Engineer: The target is the mannitol-specific phosphotransferase enzyme IIA component from Micrococcales.

Target sequence: MSAENTAADSTAADTSSEILQPTNVIARGTATSRDEAIREAGQLLVASGAVRADYIDSMFEREASVSTYMGNYLAIPHGTNKAKESILRSSLSIVRYPEPIDWNGKPVRFAVGIAGLNNEHLQILSKIAVVFSDEDEVQRLLDAGSSEEMFTLLEEVNEP

Starting minibinder: QNEKEELIEKFKEFIERAESGDIPDIEEVKGPVRELKEAIEDVEGDDEELKRYRFYFRLLLHFLEDLEEEKEEQ

Backbone model:
Amino acid sequence: MSAENTAADSTAADTSSEILQPTNVIARGTATSRDEAIREAGQLLVASGAVRADYIDSMFEREASVSTYMGNYLAIPHGTNKAKESILRSSLSIVRYPEPIDWNGKPVRFAVGIAGLNNEHLQILSKIAVVFSDEDEVQRLLDAGSSEEMFTLLEEVNEP
Amino acid sequence: QNEKEELIEKFKEFIERAESGDIPDIEEVKGPVRELKEAIEDVEGDDEELKRYRFYFRLLLHFLEDLEEEKEEQ
């Protein structure tokens, strides 16, 4: 009895422990504005169970304070530090847009929603920076034909 | 050239610490990160490796400012 259940549990645990879930990688986001993109990235974090819904309000508050546009078509919408109680686990969402989003006059093609539990923000951010600081990798992400292809290009984010 | 190599090594060391979760205090990291950013921006050259490190530091400094804001509110 327990042997069959152990195998199934092992597989599920590996998938659920990753900071980037395949379902949180969207190759064709639907937002057409900055605020819609922030909400779209945040709603993936809510739907995957990583944050409570009020985390999205803090993501808007954070963007209004200092924009999260980073260059290389990247924005990193994330909540204020006050919202840490709304984070249930560390997680990312990554949404690519077919047309650039006007982000305070800057072009965004990737909205990366970030939730970091405890002090994990730096660890998570460094993994994102390795990918998005490499212009060839950004071009591969822009050229990817599907969410599955994007996830494959981003697998190193889940490495320890 | 030697200066560039030393900066790259310090950067790799910082990344390894950050990825392992071994940076618990903003006072420990913000000084070294600002120092490395200023140093790498002063290095001659604009090749792809330098562009990558400059982007990385800007992104990390953005996050460190969030941590600084939290301490001020306490």

Analyst: All structures and binding effects here are predicted; none come from measurements.

Engineer: Do the binder substitutions E19A and E65F strengthen its hold on the target?

Analyst: Yes, predicted binding is much stronger. In helix 1, Ala19 keeps the backbone hydrogen bond to target Gln123 and now nestles against Ser126 and Lys127. In helix 3, Glu65 had no lasting contact, whereas Phe65 lies across target Arg62, Ser65 and Val66. Both plausibly bury more surface, though their contributions can't be separated. This candidate becomes the reference.

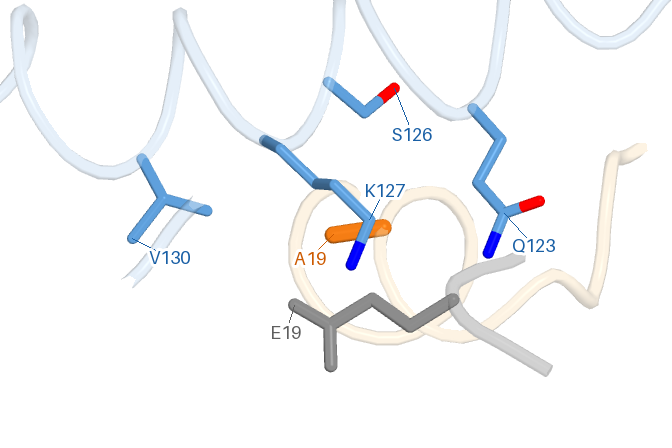
E19A beside target Gln123, Ser126, Lys127 and Val130, with the old side chain gray, the new one orange and target residues blue. Here and below, any dashes link polar atoms that lie close in one sampled model; the text counts only contacts that most of the models share.

Engineer: Tell me whether A19L with K51S improves affinity.

Analyst: No, predicted affinity drops sharply, and no reliable binding arrangement emerges. Ala19 sat close against target Ser126 and Lys127, where leucine may not fit. Lys51 only grazed target Glu135, but serine also removes a positive charge near that acid, so either substitution could matter.

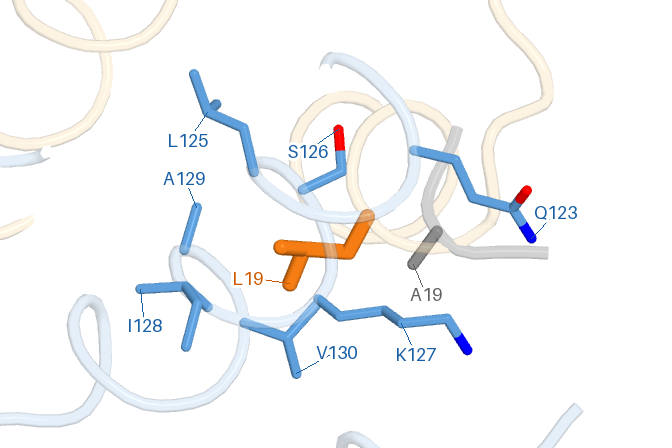
A19L laid onto the reference pose, beside target Gln123 and Leu125 through Val130.

Engineer: Do E48D and F65L make it a weaker binder?

Analyst: Not weaker, just about equivalent in the prediction. Asp48, like the glutamate before it, puts a negative charge near target Glu135. Leu65 loses target Ser65 but still covers Arg62 and Val66, suggesting that this patch accepts a nonpolar side chain without a ring. The reference stays.

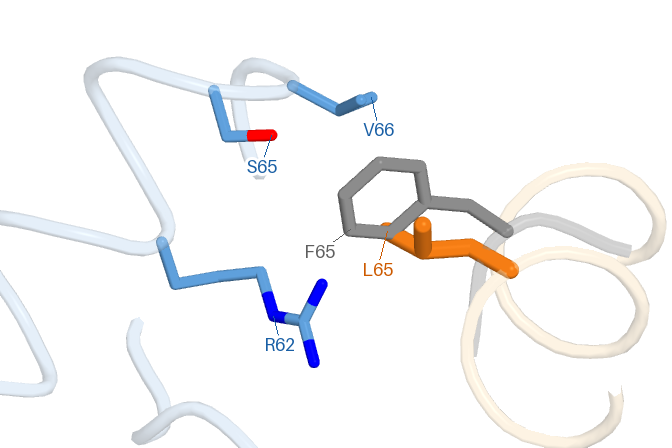
F65L beside target Arg62, Ser65 and Val66.

Engineer: Does combining F55E and E70Y strengthen binding?

Analyst: No, modelled binding gets far weaker, with no dependable pose. Phe55 filled a site formed by target Met70, Gly71, Asn72, Ala129, Phe132 and Ser133, while Glu70 only skimmed the target. Burying a carboxylate in place of that ring is the likelier problem, although the pair doesn't isolate it.

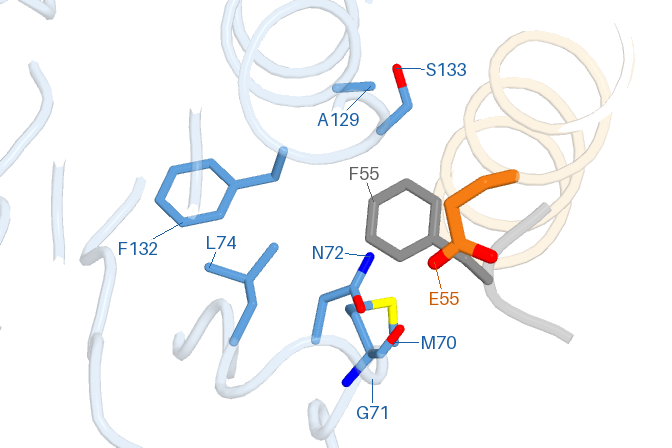
F55E among target Met70, Gly71, Asn72, Leu74, Ala129, Phe132 and Ser133.

Engineer: Does affinity improve with F63V?

Analyst: No, computed affinity falls steeply. Phe63 rested against target Leu122, which the shorter valine hardly reaches. Being nonpolar is apparently not enough here; the side chain must also span the gap.

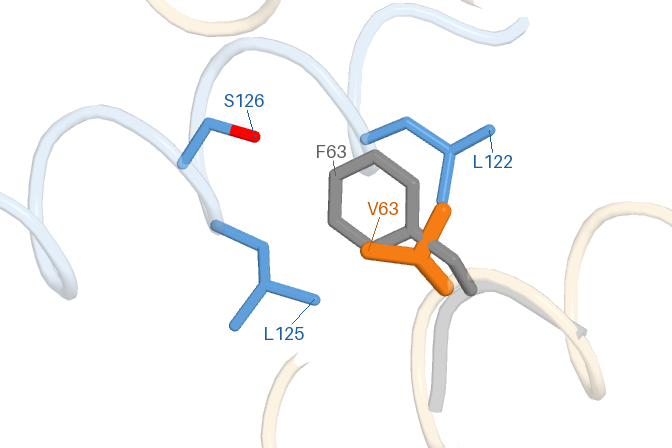
F63V beside target Leu122, Leu125 and Ser126.

Engineer: Is the candidate with E69Q and E70M a weaker binder?

Analyst: No, it is predicted to be roughly equivalent. Glu69 touched target Thr80 and Asn81 and hydrogen-bonded to the latter's backbone; Gln69 keeps none of that. Meanwhile, Met70 on the binder settles against target Asn119, and binder Glu73 gains a hydrogen bond to Asn81. These exchanges may cancel, or simply matter little. The reference is unchanged.

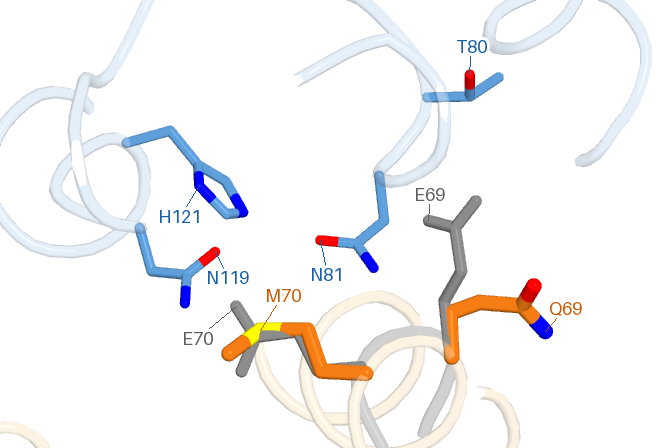
E69Q and E70M near target Thr80, Asn81, Asn119 and His121.

Engineer: Does L59R tighten the binder's hold?

Analyst: No, expected binding is much weaker, and the binder has no convincing placement. Leu59 sat among target Met70, Leu125 and Ala129. That nonpolar site probably offers nothing to compensate for burying arginine's long, charged side chain.

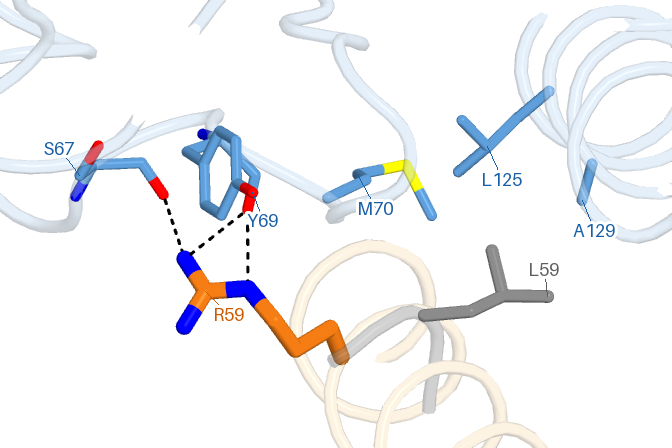
L59R beside target Ser67, Tyr69, Met70, Leu125 and Ala129.

Engineer: Tell me whether F55M improves affinity.

Analyst: No, predicted affinity drops a long way, again without a trustworthy pose. Methionine is hydrophobic, but flexible and narrower than Phe55. The site between target Met70 and Phe132 seems to need the broad, rigid ring, and here a single substitution makes the case.

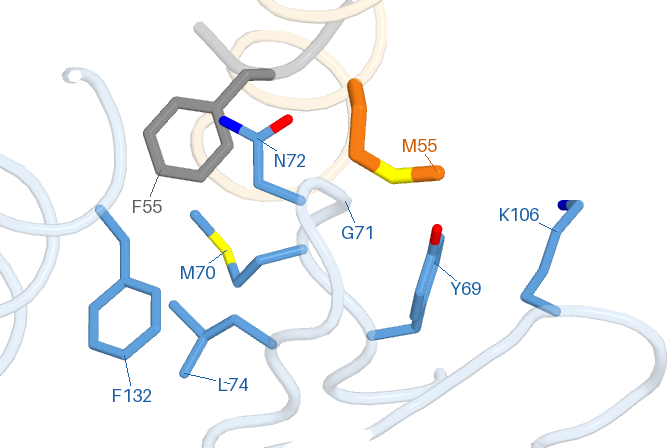
F55M laid onto the reference pose, near target Tyr69 through Asn72, Leu74, Lys106 and Phe132.

Engineer: Do E16R and K51R weaken binding?

Analyst: Not weaker; stronger, in fact, by prediction. Lys51 only brushed target Glu135, whereas Arg51 forms a salt bridge with it, and binder Phe55 adds contact with target Leu74. Glu16 skimmed target Val130, and Arg16 has no consistent partner in this candidate. The salt bridge is the more visible explanation, but both substitutions enter the new reference together.

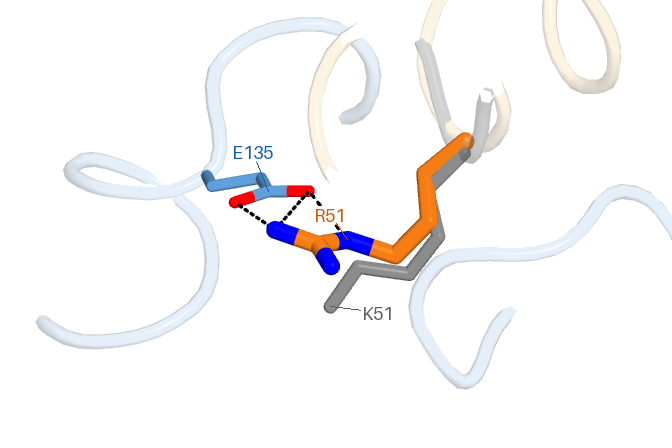
K51R beside target Glu135.

Engineer: Do I23Y and F63Y strengthen the interaction?

Analyst: No, modelled binding gets far weaker. In a binder loop, Ile23 lay against target Leu122 and Gln123; Tyr23 instead touches Asn119 and hydrogen-bonds to Gln123. Tyr63 extends beyond Leu122 to target His121 and Leu125, while binder Arg58 loses target Tyr69. The added bulk, or a hydroxyl among leucines, may disturb the fit, but the contacts don't settle which.

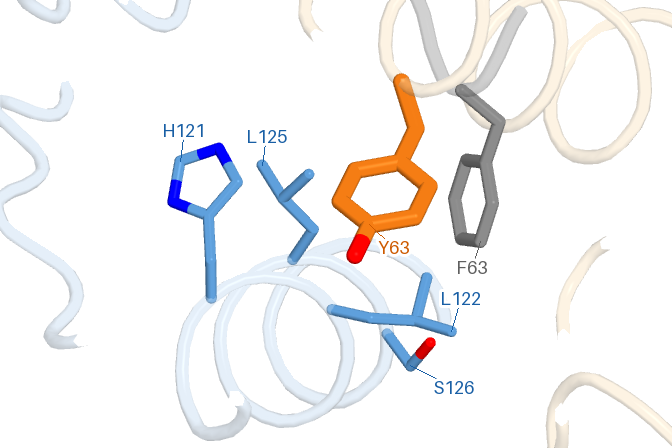
F63Y beside target His121, Leu122, Leu125 and Ser126.

Engineer: Is affinity improved by A18H?

Analyst: No, computed affinity drops heavily. Ala18 sat just at the edge of target Gln123 and Ser126. His18 reaches target Leu122, but binder Ala19 loses its backbone hydrogen bond to Gln123, and Arg58 leaves target Tyr69. The larger ring may wedge helix 1 out of position.

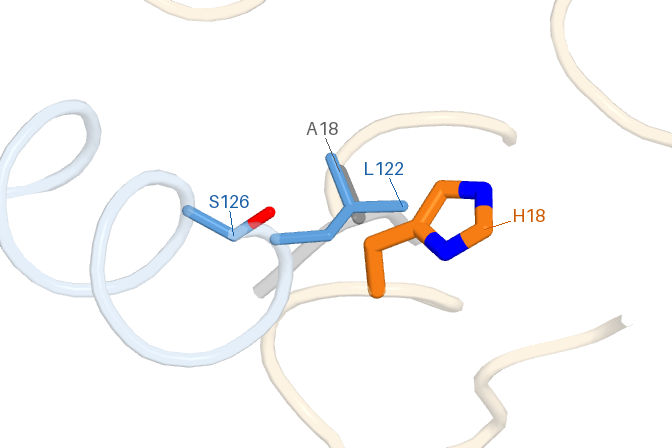
A18H beside target Leu122 and Ser126.

Engineer: Does F11Y make this a weaker binder?

Analyst: No, it is predicted to be stronger. Neither Phe11 nor Tyr11, in helix 1, keeps any contact with the target, and binder Glu73 actually loses a hydrogen bond to the backbone of target Lys82. The contacts don't explain the gain. F11Y joins the reference.

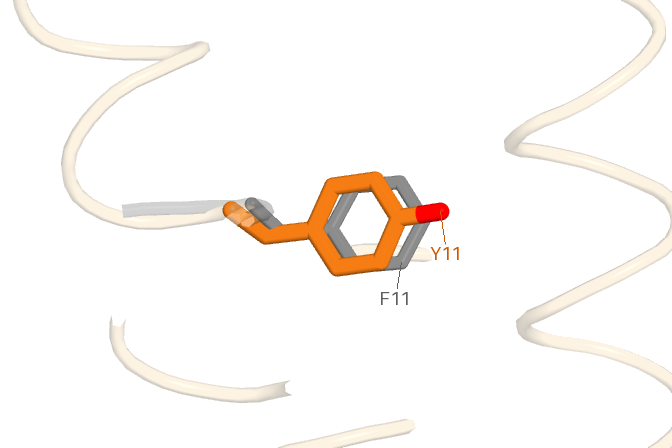
F11Y, with no target residue close enough to draw.

Engineer: Does L59D with D66L strengthen the hold?

Analyst: No, expected binding is much weaker, with no credible pose. Asp59 would bring a charge into the nonpolar site at target Met70, Leu125 and Ala129. Leu66 can make neither Asp66's salt bridge to target Arg62 nor its hydrogen bond to His78. Each substitution looks mismatched, and either might account for the loss.

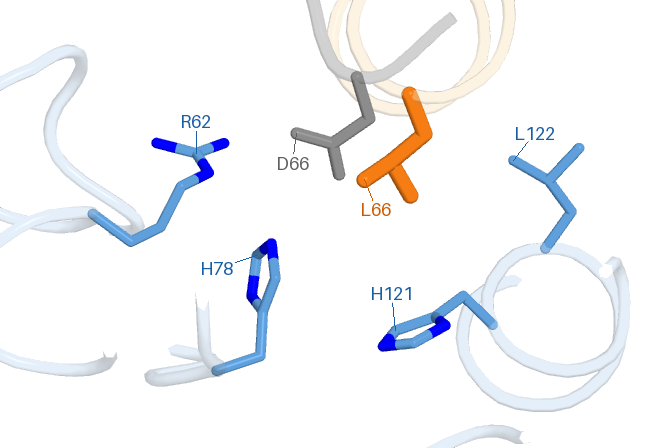
D66L beside target Arg62, His78, His121 and Leu122.

Engineer: Tell me whether S20G with L59I improves affinity.

Analyst: No, predicted affinity is about steady. Gly20, like serine, only skims target Gln123. Ile59 keeps leucine's partners, target Met70, Leu125 and Ala129, although binder Ile15 and Phe55 shed some packing. Position 59 appears to accept a different branching if size and nonpolar character are preserved. Neither substitution is carried forward.

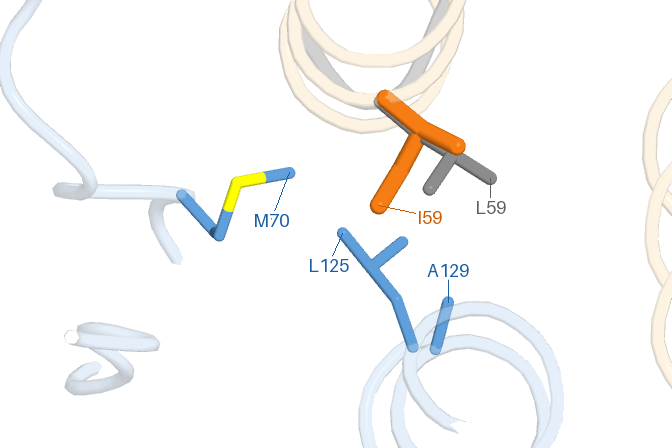
L59I beside target Met70, Leu125 and Ala129.

Engineer: Does R58N weaken the binder?

Analyst: Yes, it is a weaker binder in the model. Arg58 lay along target Tyr69 and Met70, despite the like charge of nearby Lys106. Asn58 avoids that repulsion, keeps Met70 and hydrogen-bonds to its backbone, but loses Tyr69. The long side chain's packing seems worth more than those gains.

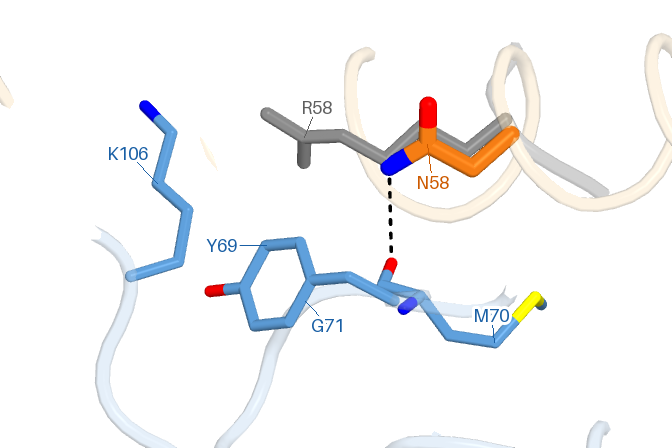
R58N beside target Tyr69, Met70, Gly71 and Lys106.

Engineer: Does pairing L59I with H62L strengthen binding?

Analyst: No, computed binding stays roughly where it was. His62 touched target Thr68, Met70 and Ile76; Leu62 gives up Thr68 and adds His78 and Leu125. Ile59 retains target Met70 and Ala129 but lets go of Leu125, so the neighbours seem to redistribute their packing. The reference stands.

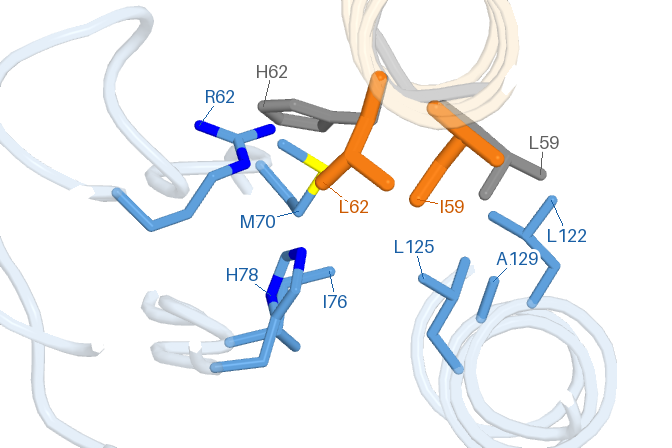
H62L and L59I among target Arg62, Met70, Ile76, His78, Leu122, Leu125 and Ala129.

Engineer: Does affinity improve with I23Y and F55S?

Analyst: No, predicted affinity drops greatly, and the binder shifts on the target. Of Phe55's broad site, Ser55 retains only target Met70. Tyr23 keeps target Leu122 but loses Gln123, and binder Arg51's salt bridge disappears. Losing the ring at 55 would fit the earlier results, though Tyr23 may contribute.

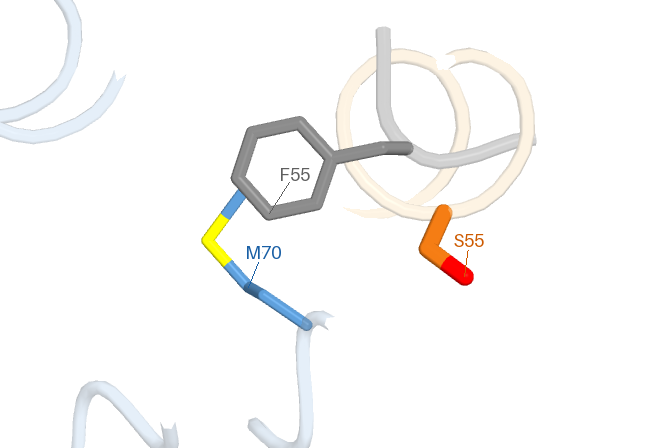
F55S beside target Met70, with the old binder laid onto the new pose.

Engineer: Does H62L alone make a weaker binder?

Analyst: Not weaker, just equivalent as modelled. Leu62 keeps target Ile76 and trades Thr68 and Met70 for His78 and Leu125, while binder Leu59 loses Leu125. This position seems to need filling more than it needs histidine's polar ring. His62 stays in the reference.

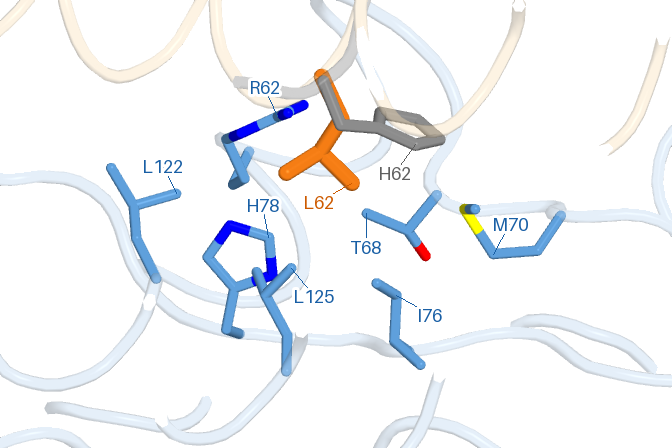
H62L among target Arg62, Thr68, Met70, Ile76, His78, Leu122 and Leu125.

Engineer: Does I15M strengthen the hold on the target?

Analyst: No, predicted binding gets far weaker. Ile15 fitted against the target helix at Ser126, Ala129 and Val130; Met15 only grazes the first two. Isoleucine's compact, branched shape probably suits this surface better than a flexible, unbranched chain.

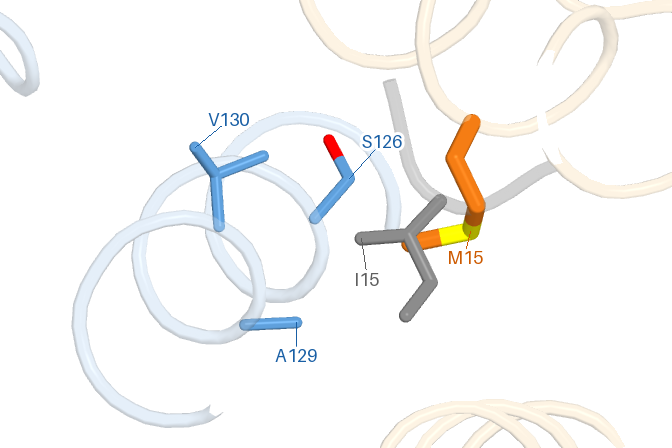
I15M beside target Ser126, Ala129 and Val130.

Engineer: Which design comes out best overall?

Analyst: The reference carrying F11Y, E16R, E19A, K51R and E65F. Its interface is modelled with confidence, with Arg16 now resting on target Val130, and it is predicted to bind far better than the starting design.

Final sequence: QNEKEELIEKYKEFIRRAASGDIPDIEEVKGPVRELKEAIEDVEGDDEELRRYRFYFRLLLHFLFDLEEEKEEQ

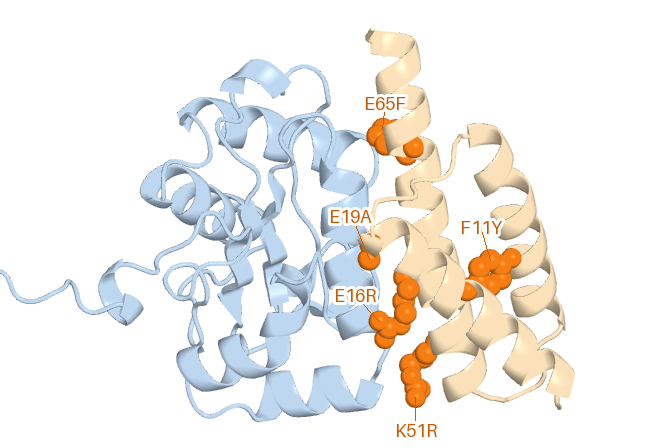
The final complex, with the target pale blue, the binder pale orange and side chains that differ from the start as orange spheres.

Engineer: What does this target want from a binder?

Analyst: The predictions favor a closely fitted nonpolar core on binder helix 3: a phenylalanine ring at 55 between target Met70 and Phe132, leucine or isoleucine at 59 against Met70, Leu125 and Ala129, and phenylalanine at 63 reaching Leu122. Position 62 accepts histidine or leucine. On helix 1, they favor branched Ile15 and small residues at 18 and 19 against the target helix carrying Gln123 and Ser126, with Ile23 in the adjoining loop. Tyr11 is preferred for reasons that remain unclear.

Around the core, they favor Arg58's long side chain over target Tyr69. Less certainly, because these positions never changed alone, they favor Arg51 opposite target Glu135, Asp66 opposite Arg62 and His78, and phenylalanine or leucine at 65 over Val66.

They argue against charges at 55 or 59, methionine at 15 or 55, shortening 58 or 63, and bulk at 18, and probably also against bulk at 19 or 23.